The binder covers a largely helical surface on 2-amino-4-hydroxy-6-hydroxymethyldihydropteridine diphosphokinase from Sulfobacillus, together with a strand and loop near the target's C-terminus. It is a 77-residue minibinder that meets this surface with its first and third helices. The structures and binding effects described here are model predictions, and experiments might show something different.

Target sequence: MPKVYIGFGGNLGNPLGCFALGLEWLQGAGRVTGCSGIYRTAPQGGPSQPDYLNAVLCLDTLWDWQRLLGQMQAAEAACGRERGERFGPRTLDLDILLWGEERIDEPQLQVPHPRLAQRRFVLEPLAEIDPQLTIPGVGHIQGLLAAVANQPVTRLMNWICGGSIR

Starting binder sequence: QDKQTKFILYFAQAEYLLDWLEAMAKKDPGIRPDVKELQEMKKRGEESPYAPGAEIRAKEFYLLARSVVRRVLRKIQ

Predicted structure:
Amino acid sequence: MPKVYIGFGGNLGNPLGCFALGLEWLQGAGRVTGCSGIYRTAPQGGPSQPDYLNAVLCLDTLWDWQRLLGQMQAAEAACGRERGERFGPRTLDLDILLWGEERIDEPQLQVPHPRLAQRRFVLEPLAEIDPQLTIPGVGHIQGLLAAVANQPVTRLMNWICGGSIR
Amino acid sequence: QDKQTKFILYFAQAEYLLDWLEAMAKKDPGIRPDVKELQEMKKRGEESPYAPGAEIRAKEFYLLARSVVRRVLRKIQ
């Protein structure tokens, strides 16, 4: 079973609530084997919008990537409307970052995610889950982190991605 | 301190899930008792946000809300 790493992001409405809903939408796809903390970054170009929240989930799945991508799109739709404070603009962005050791290059999906090596807000949560991760065709995660060390990122708290359910 | 921060974050997540479940209950009467229980947990948290154990009760609210969301999703998958 491949380890699939999924990036969670959002900065509108209630991103933590959206992360929680998105997590439940992905439960049928496989077994959650790890999750990062929740990280905060400032938006590029100043403080005119709320900070971004980011996290990463590691999932063992028997699904193909087409099915998983469809479920992720459904989760994004469930989290957002473009209007209304309670269901405000879409506030959940889900990305497949890695699919085991595979390289996927299709119109709908590029894996490893093409910009992950330039994004500390992705690399920090990835390294939290697997500090020795080697990203296929890109490099070892600690070297990648060193190259982006000047990007500001703050770890806010643990993400409760597991836990007992009654 | 850390407990107050945990309360706020658990409570915000649970409130969002409850809002979603309230919308779903219009189409699924079977979850209305669960939604009512969650609404009571929300009310209790709003009345006592600084009481001892408030963050634990907020975590319980969050976890119950997640379990109800999961049951709804199993029906539509």
């Amino acid at each position: 079973m491949p380890k699939v790493y999924i990036g969670f992001g959002g900065n509108l409405g209630n991103p933590l609530g959206c992360f929680a809903l998105g997590l439940e939408w992905l439960q049928g796809a496989g077994r959650v084997t790890g999750c990062s903390g929740i990280y905060r970054t400032a938006p590029q170009g100043g403080p005119s919008q709320p900070d971004y929240l980011n996290a990463v989930l590691c999932l063992d799945t028997l699904w193909d990537w087409q099915r998983l991508l469809g479920q992720m799109q459904a989760a994004e739709a469930a989290c957002g409307r473009e209007r209304g404070e309670r269901f405000g603009p879409r506030t959940l962005d889900l990305d497949i970052l890695l699919w085991g050791e595979e390289r996927i290059d299709e119109p709908q999906l590029q894996v490893p995610h093409p910009r992950l090596a330039q994004r500390r807000f992705v690399l920090e949560p990835l390294a939290e889950i697997d500090p020795q991760l080697t990203i296929p065709g890109v490099g070892h995660i600690q070297g990648l982190l060193a190259a982006v060390a000047n990007q500001p990122v703050t770890r806010l708290m643990n993400w409760i991605c597991g836990g007992s359910i009654r | 301190q850390d407990k107050q921060t945990k309360f706020i974050l658990y409570f915000a997540q649970a409130e969002y899930l409850l809002d979603w479940l309230e919308a779903m209950a219009k189409k699924d009467p079977g979850i209305r008792p669960d939604v009512k229980e969650l609404q009571e947990m929300k009310k209790r948290g709003e009345e006592s946000p600084y009481a001892p154990g408030a963050e634990i009760r907020a975590k319980e609210f969050y976890l119950l809300a997640r379990s109800v969301v999961r049951r709804v999703l199993r029906k539509i998958q």

From the binder's first helix, Leu9, Gln13, Tyr16, Leu17 and Trp20 lie along the target stretch from Asn14 to Leu21, while Tyr10 reaches target Ile160. From the third helix, Arg66, Val69, Arg70 and Leu73 gather around target Glu24. Each design is compared with the parent sequence, meaning the best one up to that point.

## Arg66 to Tyr

Changing Arg66 to Tyr makes predicted binding much weaker. The arginine lies against target Glu24, forms a salt bridge with it and hydrogen-bonds to the backbone of target Gly162. A rigid, neutral ring probably cannot reproduce that arrangement, though the design has no reliable pose to confirm this.

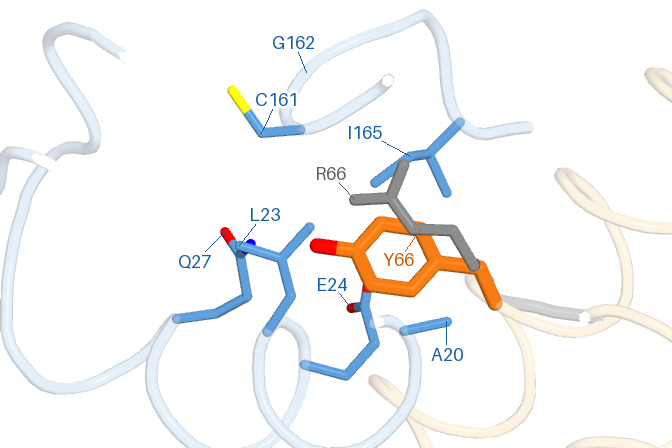
Arg66 to Tyr, overlaid on the parent's pose, with the old side chain gray, the new one orange and target residues, including Glu24 and Gly162, blue. In every panel, a dashed line is a polar contact in that particular model; only those that persist from model to model count as bonds in the text.

## Trp20 to Ile

With Trp20 changed to Ile, the design ranks far worse. The tryptophan rests on target Leu21 and Phe87, and without it the binder cannot be placed with confidence. Isoleucine is also hydrophobic, so the likely loss is the reach and breadth of the indole ring.

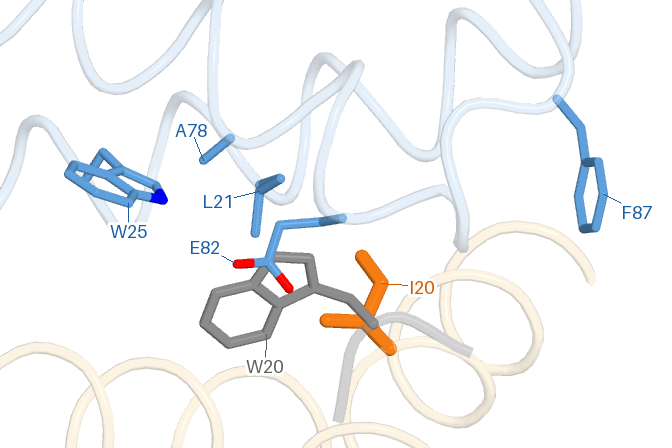
Trp20 to Ile, with target Leu21, Trp25 and Phe87.

## Arg66 to Met

Arg66 to Met also ranks far worse, and its pose is uncertain. Methionine keeps a long, flexible chain but lacks the guanidinium group that meets target Glu24 and Gly162. Flexibility alone appears insufficient beside this acidic patch.

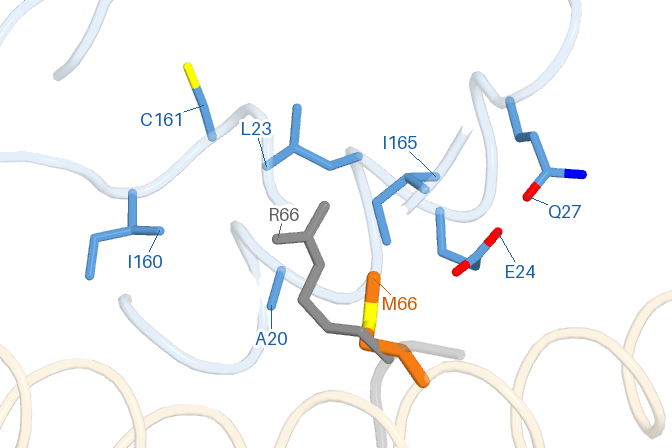
Arg66 to Met, near target Ala20, Glu24 and Ile160.

## Ser67 to Ala

Changing Ser67 to Ala leaves the ranking about the same. Either side chain only grazes target Ile165 from the third helix, so the hydroxyl seems dispensable. Contacts appear elsewhere, including a salt bridge from binder Glu37 to target Arg166, but bring no clear benefit, and serine stays.

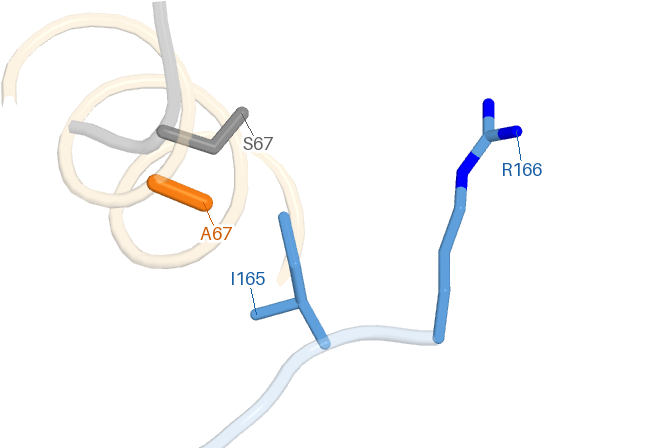
Ser67 to Ala, beside target Ile165 and Arg166.

## Val69 to Tyr

Predicted binding is much weaker when Val69 becomes Tyr. The compact valine sits against target Glu24, whereas the tyrosine design has no dependable pose. The larger ring may crowd the space between the third helix and the target.

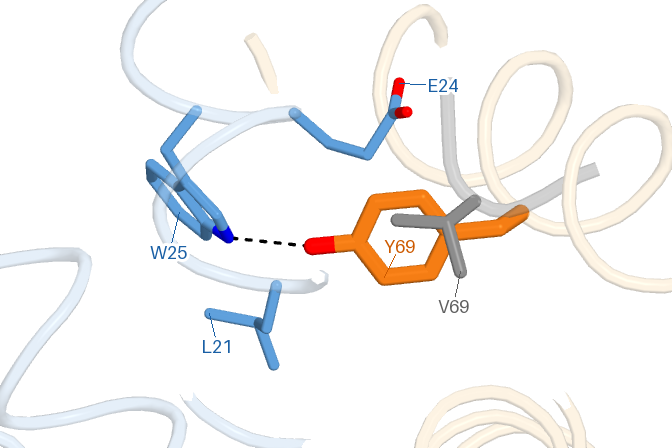
Val69 to Tyr, with target Leu21, Glu24 and Trp25.

## Leu63 to Met

Leu63 to Met ranks about level with the parent sequence and is not kept. Leucine only brushes target Ile165, while methionine settles against it. Meanwhile binder Tyr62 loses its hydrogen bond to the backbone of target Ile160, so gain and loss may cancel.

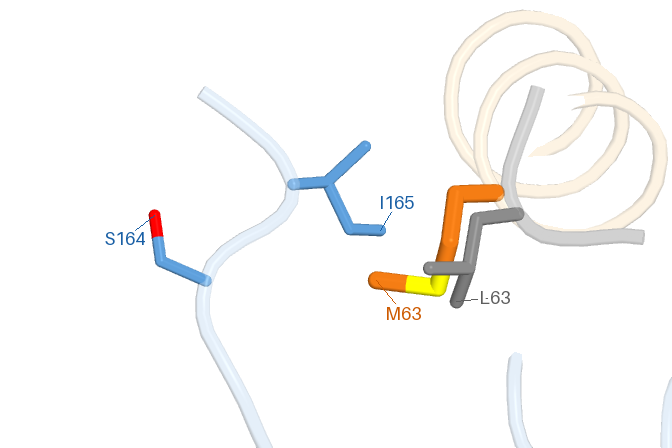
Leu63 to Met, beside target Ser164 and Ile165.

## Leu73 to Met

The design with Leu73 changed to Met ranks worse. Near the end of the third helix, leucine fits against target Glu24 and Trp25. Its branched shape may suit that surface better than a flexible methionine, but the new pose is too uncertain to tell.

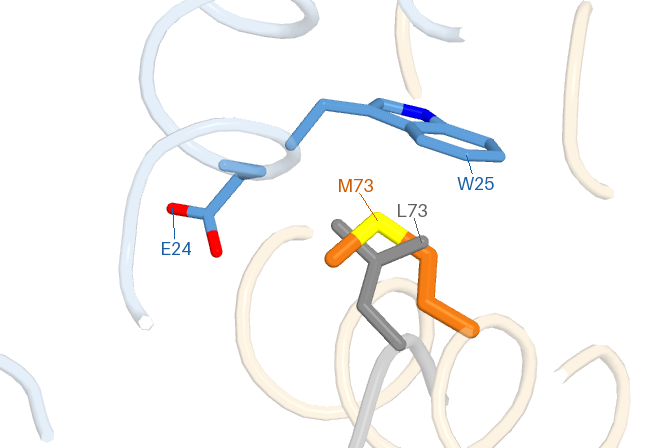
Leu73 to Met, with target Glu24 and Trp25.

## Arg70 to Asn

Changing Arg70 to Asn sharply weakens predicted binding. Arginine forms a salt bridge with target Glu24 and leans on target Gln27 and Ile165. The short, neutral asparagine presumably supplies neither the charge pairing nor the reach, and no trustworthy pose emerges.

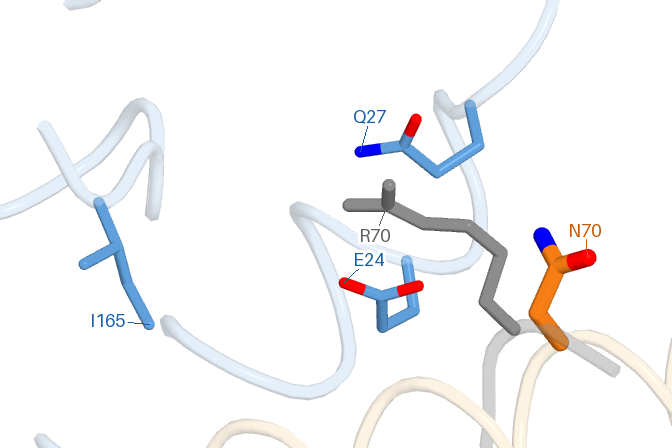
Arg70 to Asn, near target Glu24, Gln27 and Ile165.

## Leu73 to Tyr

Leu73 to Tyr ranks worse. Tyrosine keeps the contact with target Trp25 and adds hydrogen bonds to that residue's backbone and to target Gln71, but gives up leucine's packing against target Glu24. Together with the methionine result, this suggests that fit matters more here than added hydrogen bonds.

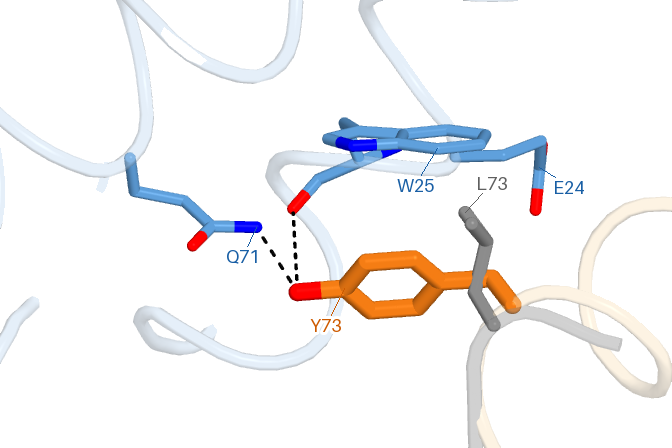
Leu73 to Tyr, with target Glu24, Trp25 and Gln71.

## Leu63 to Pro

With Leu63 changed to Pro, predicted binding is far weaker and the binder's placement is unresolved. Leucine makes only glancing contact around target Ser164, and methionine is tolerated here. The likely cause is therefore the backbone: proline lacks an amide hydrogen and tends to disrupt helices.

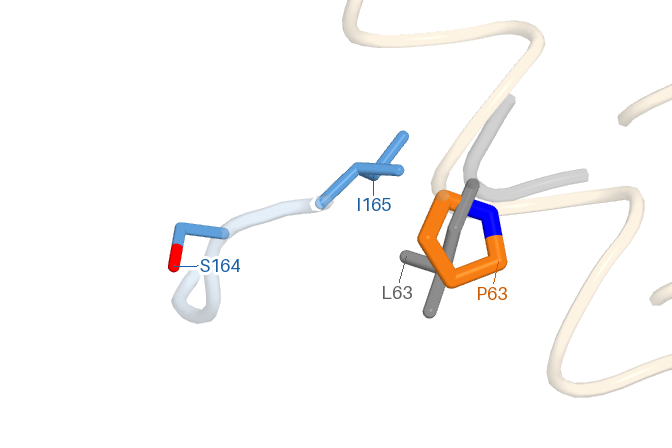
Leu63 to Pro, beside target Ser164 and Ile165.

## Arg70 to Gly

Arg70 to Gly ranks worse. The salt bridge to target Glu24 gives way to a faint contact, and packing against target Gln27 and Ile165 disappears. Binder Lys59 now meets target Ile160 and binder Arg66 meets target Leu23, which may be why glycine costs less than asparagine.

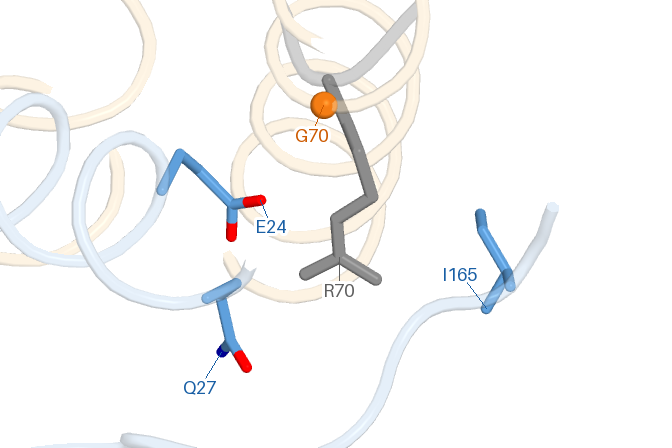
Arg70 to Gly, near target Glu24, Gln27 and Ile165.

## Ala23 to Arg

Ala23 to Arg ranks far better, and this design becomes the parent sequence. The alanine, on the first helix, has no consistent target contact, and arginine only skims target Ala78. Elsewhere, binder Ala12 gains packing against target Leu16, as does binder Arg70 against target Glu24. Binder Tyr62 loses its hydrogen bond to the target backbone, and binder Arg66 its salt bridge. The interface may settle differently, but these contacts do not explain so large a gain.

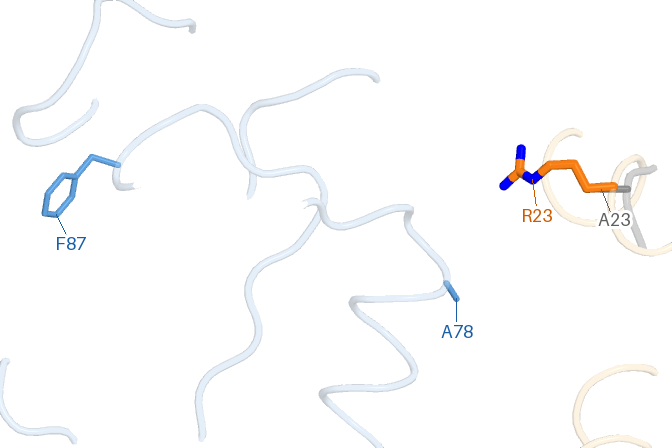
Ala23 to Arg, with target Ala78 and Phe87.

## Gln13 to Ile

On the new parent sequence, Gln13 to Ile weakens predicted binding. Glutamine lies on target Leu16 and Ala20; isoleucine keeps the former but trades the latter for target Ile160. Binder Leu9 and Tyr10 gain contact with target Ile165, while binder Ala12, Leu17 and Trp20 lose contacts along the target helix. The branched side chain may tip the binder toward the loop.

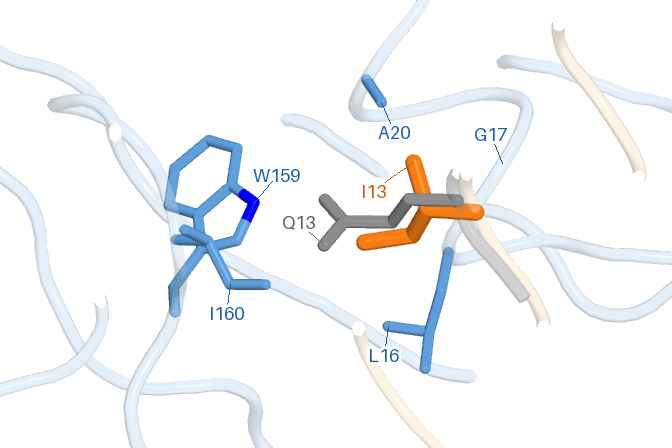
Gln13 to Ile, near target Leu16, Ala20 and Ile160.

## Arg66 to Glu

Changing Arg66 to Glu gives a design that ranks far worse and has no reliable pose. In this parent sequence, arginine still rests on target Glu24, even without the salt bridge. A glutamate would put like charges together and probably be repelled.

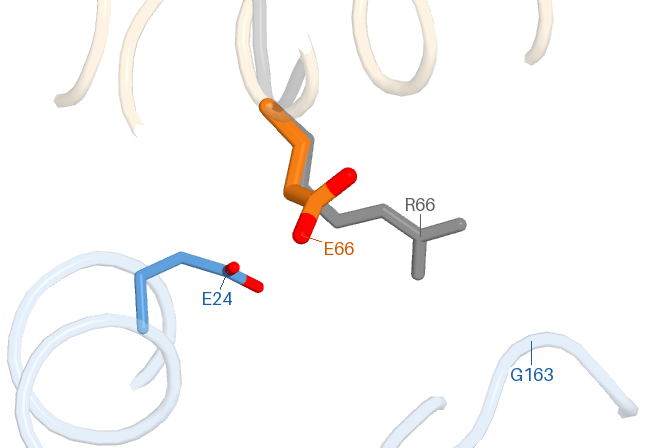
Arg66 to Glu, overlaid on the parent's pose, with target Glu24 and Gly163.

## Arg70 to Asn with Arg23 present

Arg70 to Asn, now alongside binder Arg23, again ranks far worse. Arginine's packing and salt bridge with target Glu24 shrink to marginal contacts with target Glu24 and Gln27. Binder Arg66 regains its own salt bridge to that glutamate and hydrogen-bonds to the backbone of target Ile160, but apparently cannot compensate.

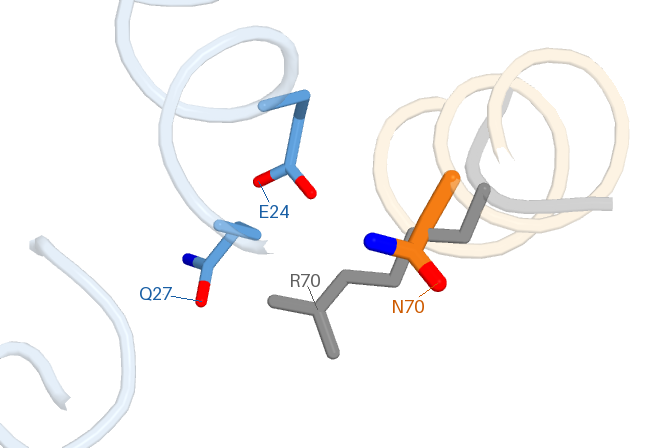
Arg70 to Asn, beside target Glu24 and Gln27.

## Tyr10 to Glu

Predicted binding becomes much weaker when Tyr10 is changed to Glu. Both side chains touch target Ile160, and binder Tyr62 gains contact with target Ala20, so the contacts alone do not account for the drop. Holding a carboxylate against a hydrophobic residue plausibly carries a desolvation cost.

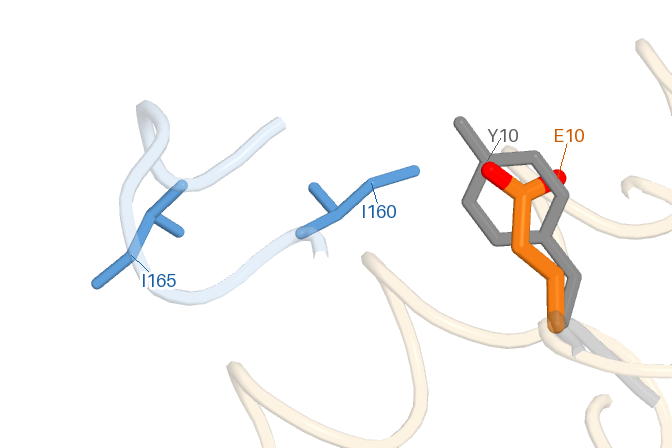
Tyr10 to Glu, with target Ile160 and Ile165.

## Gln13 to Phe

Gln13 to Phe ranks far worse. Glutamine fits against target Leu16 and Ala20, but with phenylalanine the binder finds no convincing position. As isoleucine also loses ground, this site seems to prefer a slender, flexible side chain despite its nonpolar neighbors.

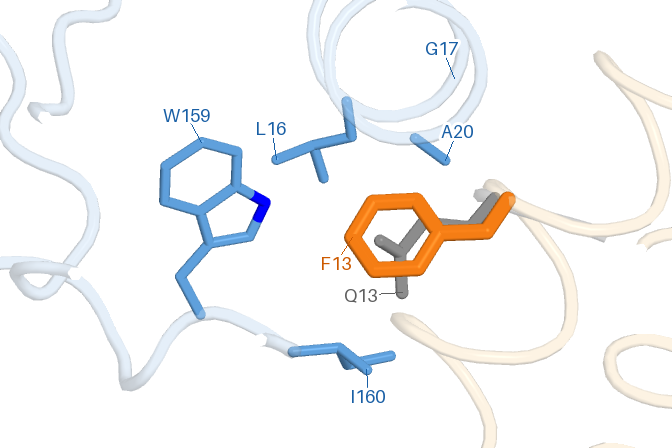
Gln13 to Phe, near target Leu16, Gly17 and Ala20.

## Lys6 to Met

Changing Lys6 to Met strengthens predicted binding, and the change is kept. Lysine, early in the first helix, makes no lasting contact with the target, whereas methionine lies against target Ile160. An uncharged chain of similar length probably extends the hydrophobic cover that binder Tyr10 gives this loop residue.

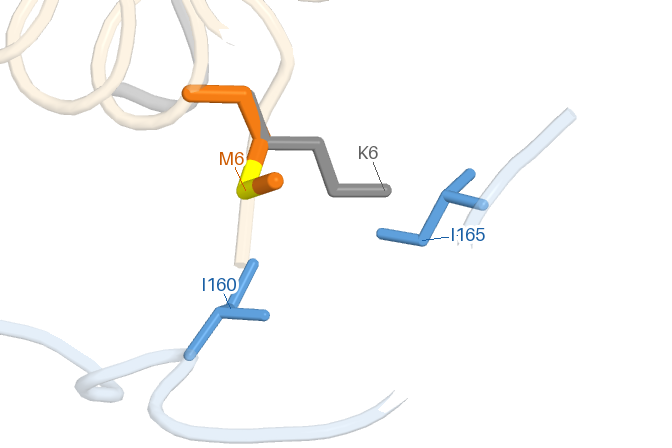
Lys6 to Met, with target Ile160 and Ile165.

## What the target wants from a binder

The best design combines Ala23 to Arg with Lys6 to Met. It ranks far better than the start, and its interface is predicted with confidence.

Final binder sequence: QDKQTMFILYFAQAEYLLDWLERMAKKDPGIRPDVKELQEMKKRGEESPYAPGAEIRAKEFYLLARSVVRRVLRKIQ

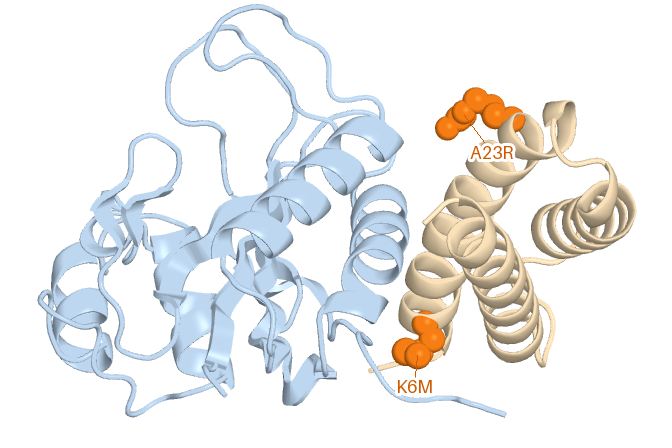
The whole final complex, with the target pale blue, the binder pale orange and the changed binder side chains, Met6 and Arg23, as orange spheres.

The predictions favor a first helix that covers the target's exposed hydrophobic residues. Binder Met6, Leu9 and Tyr10 surround target Ile160, where nonpolar or aromatic side chains do better than the charged ones compared at positions 6 and 10. Binder Tyr16, Leu17 and Trp20 cover target Leu21, with the broad ring preferred to isoleucine at 20. Glutamine suits position 13 better than branched or aromatic replacements, and arginine is strongly favored over alanine at 23, for reasons that remain unclear.

On the third helix, the predictions favor enclosing target Glu24 with arginines at 66 and 70, a compact valine at 69 and leucine at 73. Positions 63 and 67 tolerate conservative changes. The changes to avoid are neutral or acidic replacements for those arginines, a bulky ring at 69, methionine or tyrosine at 73, and proline within the helix.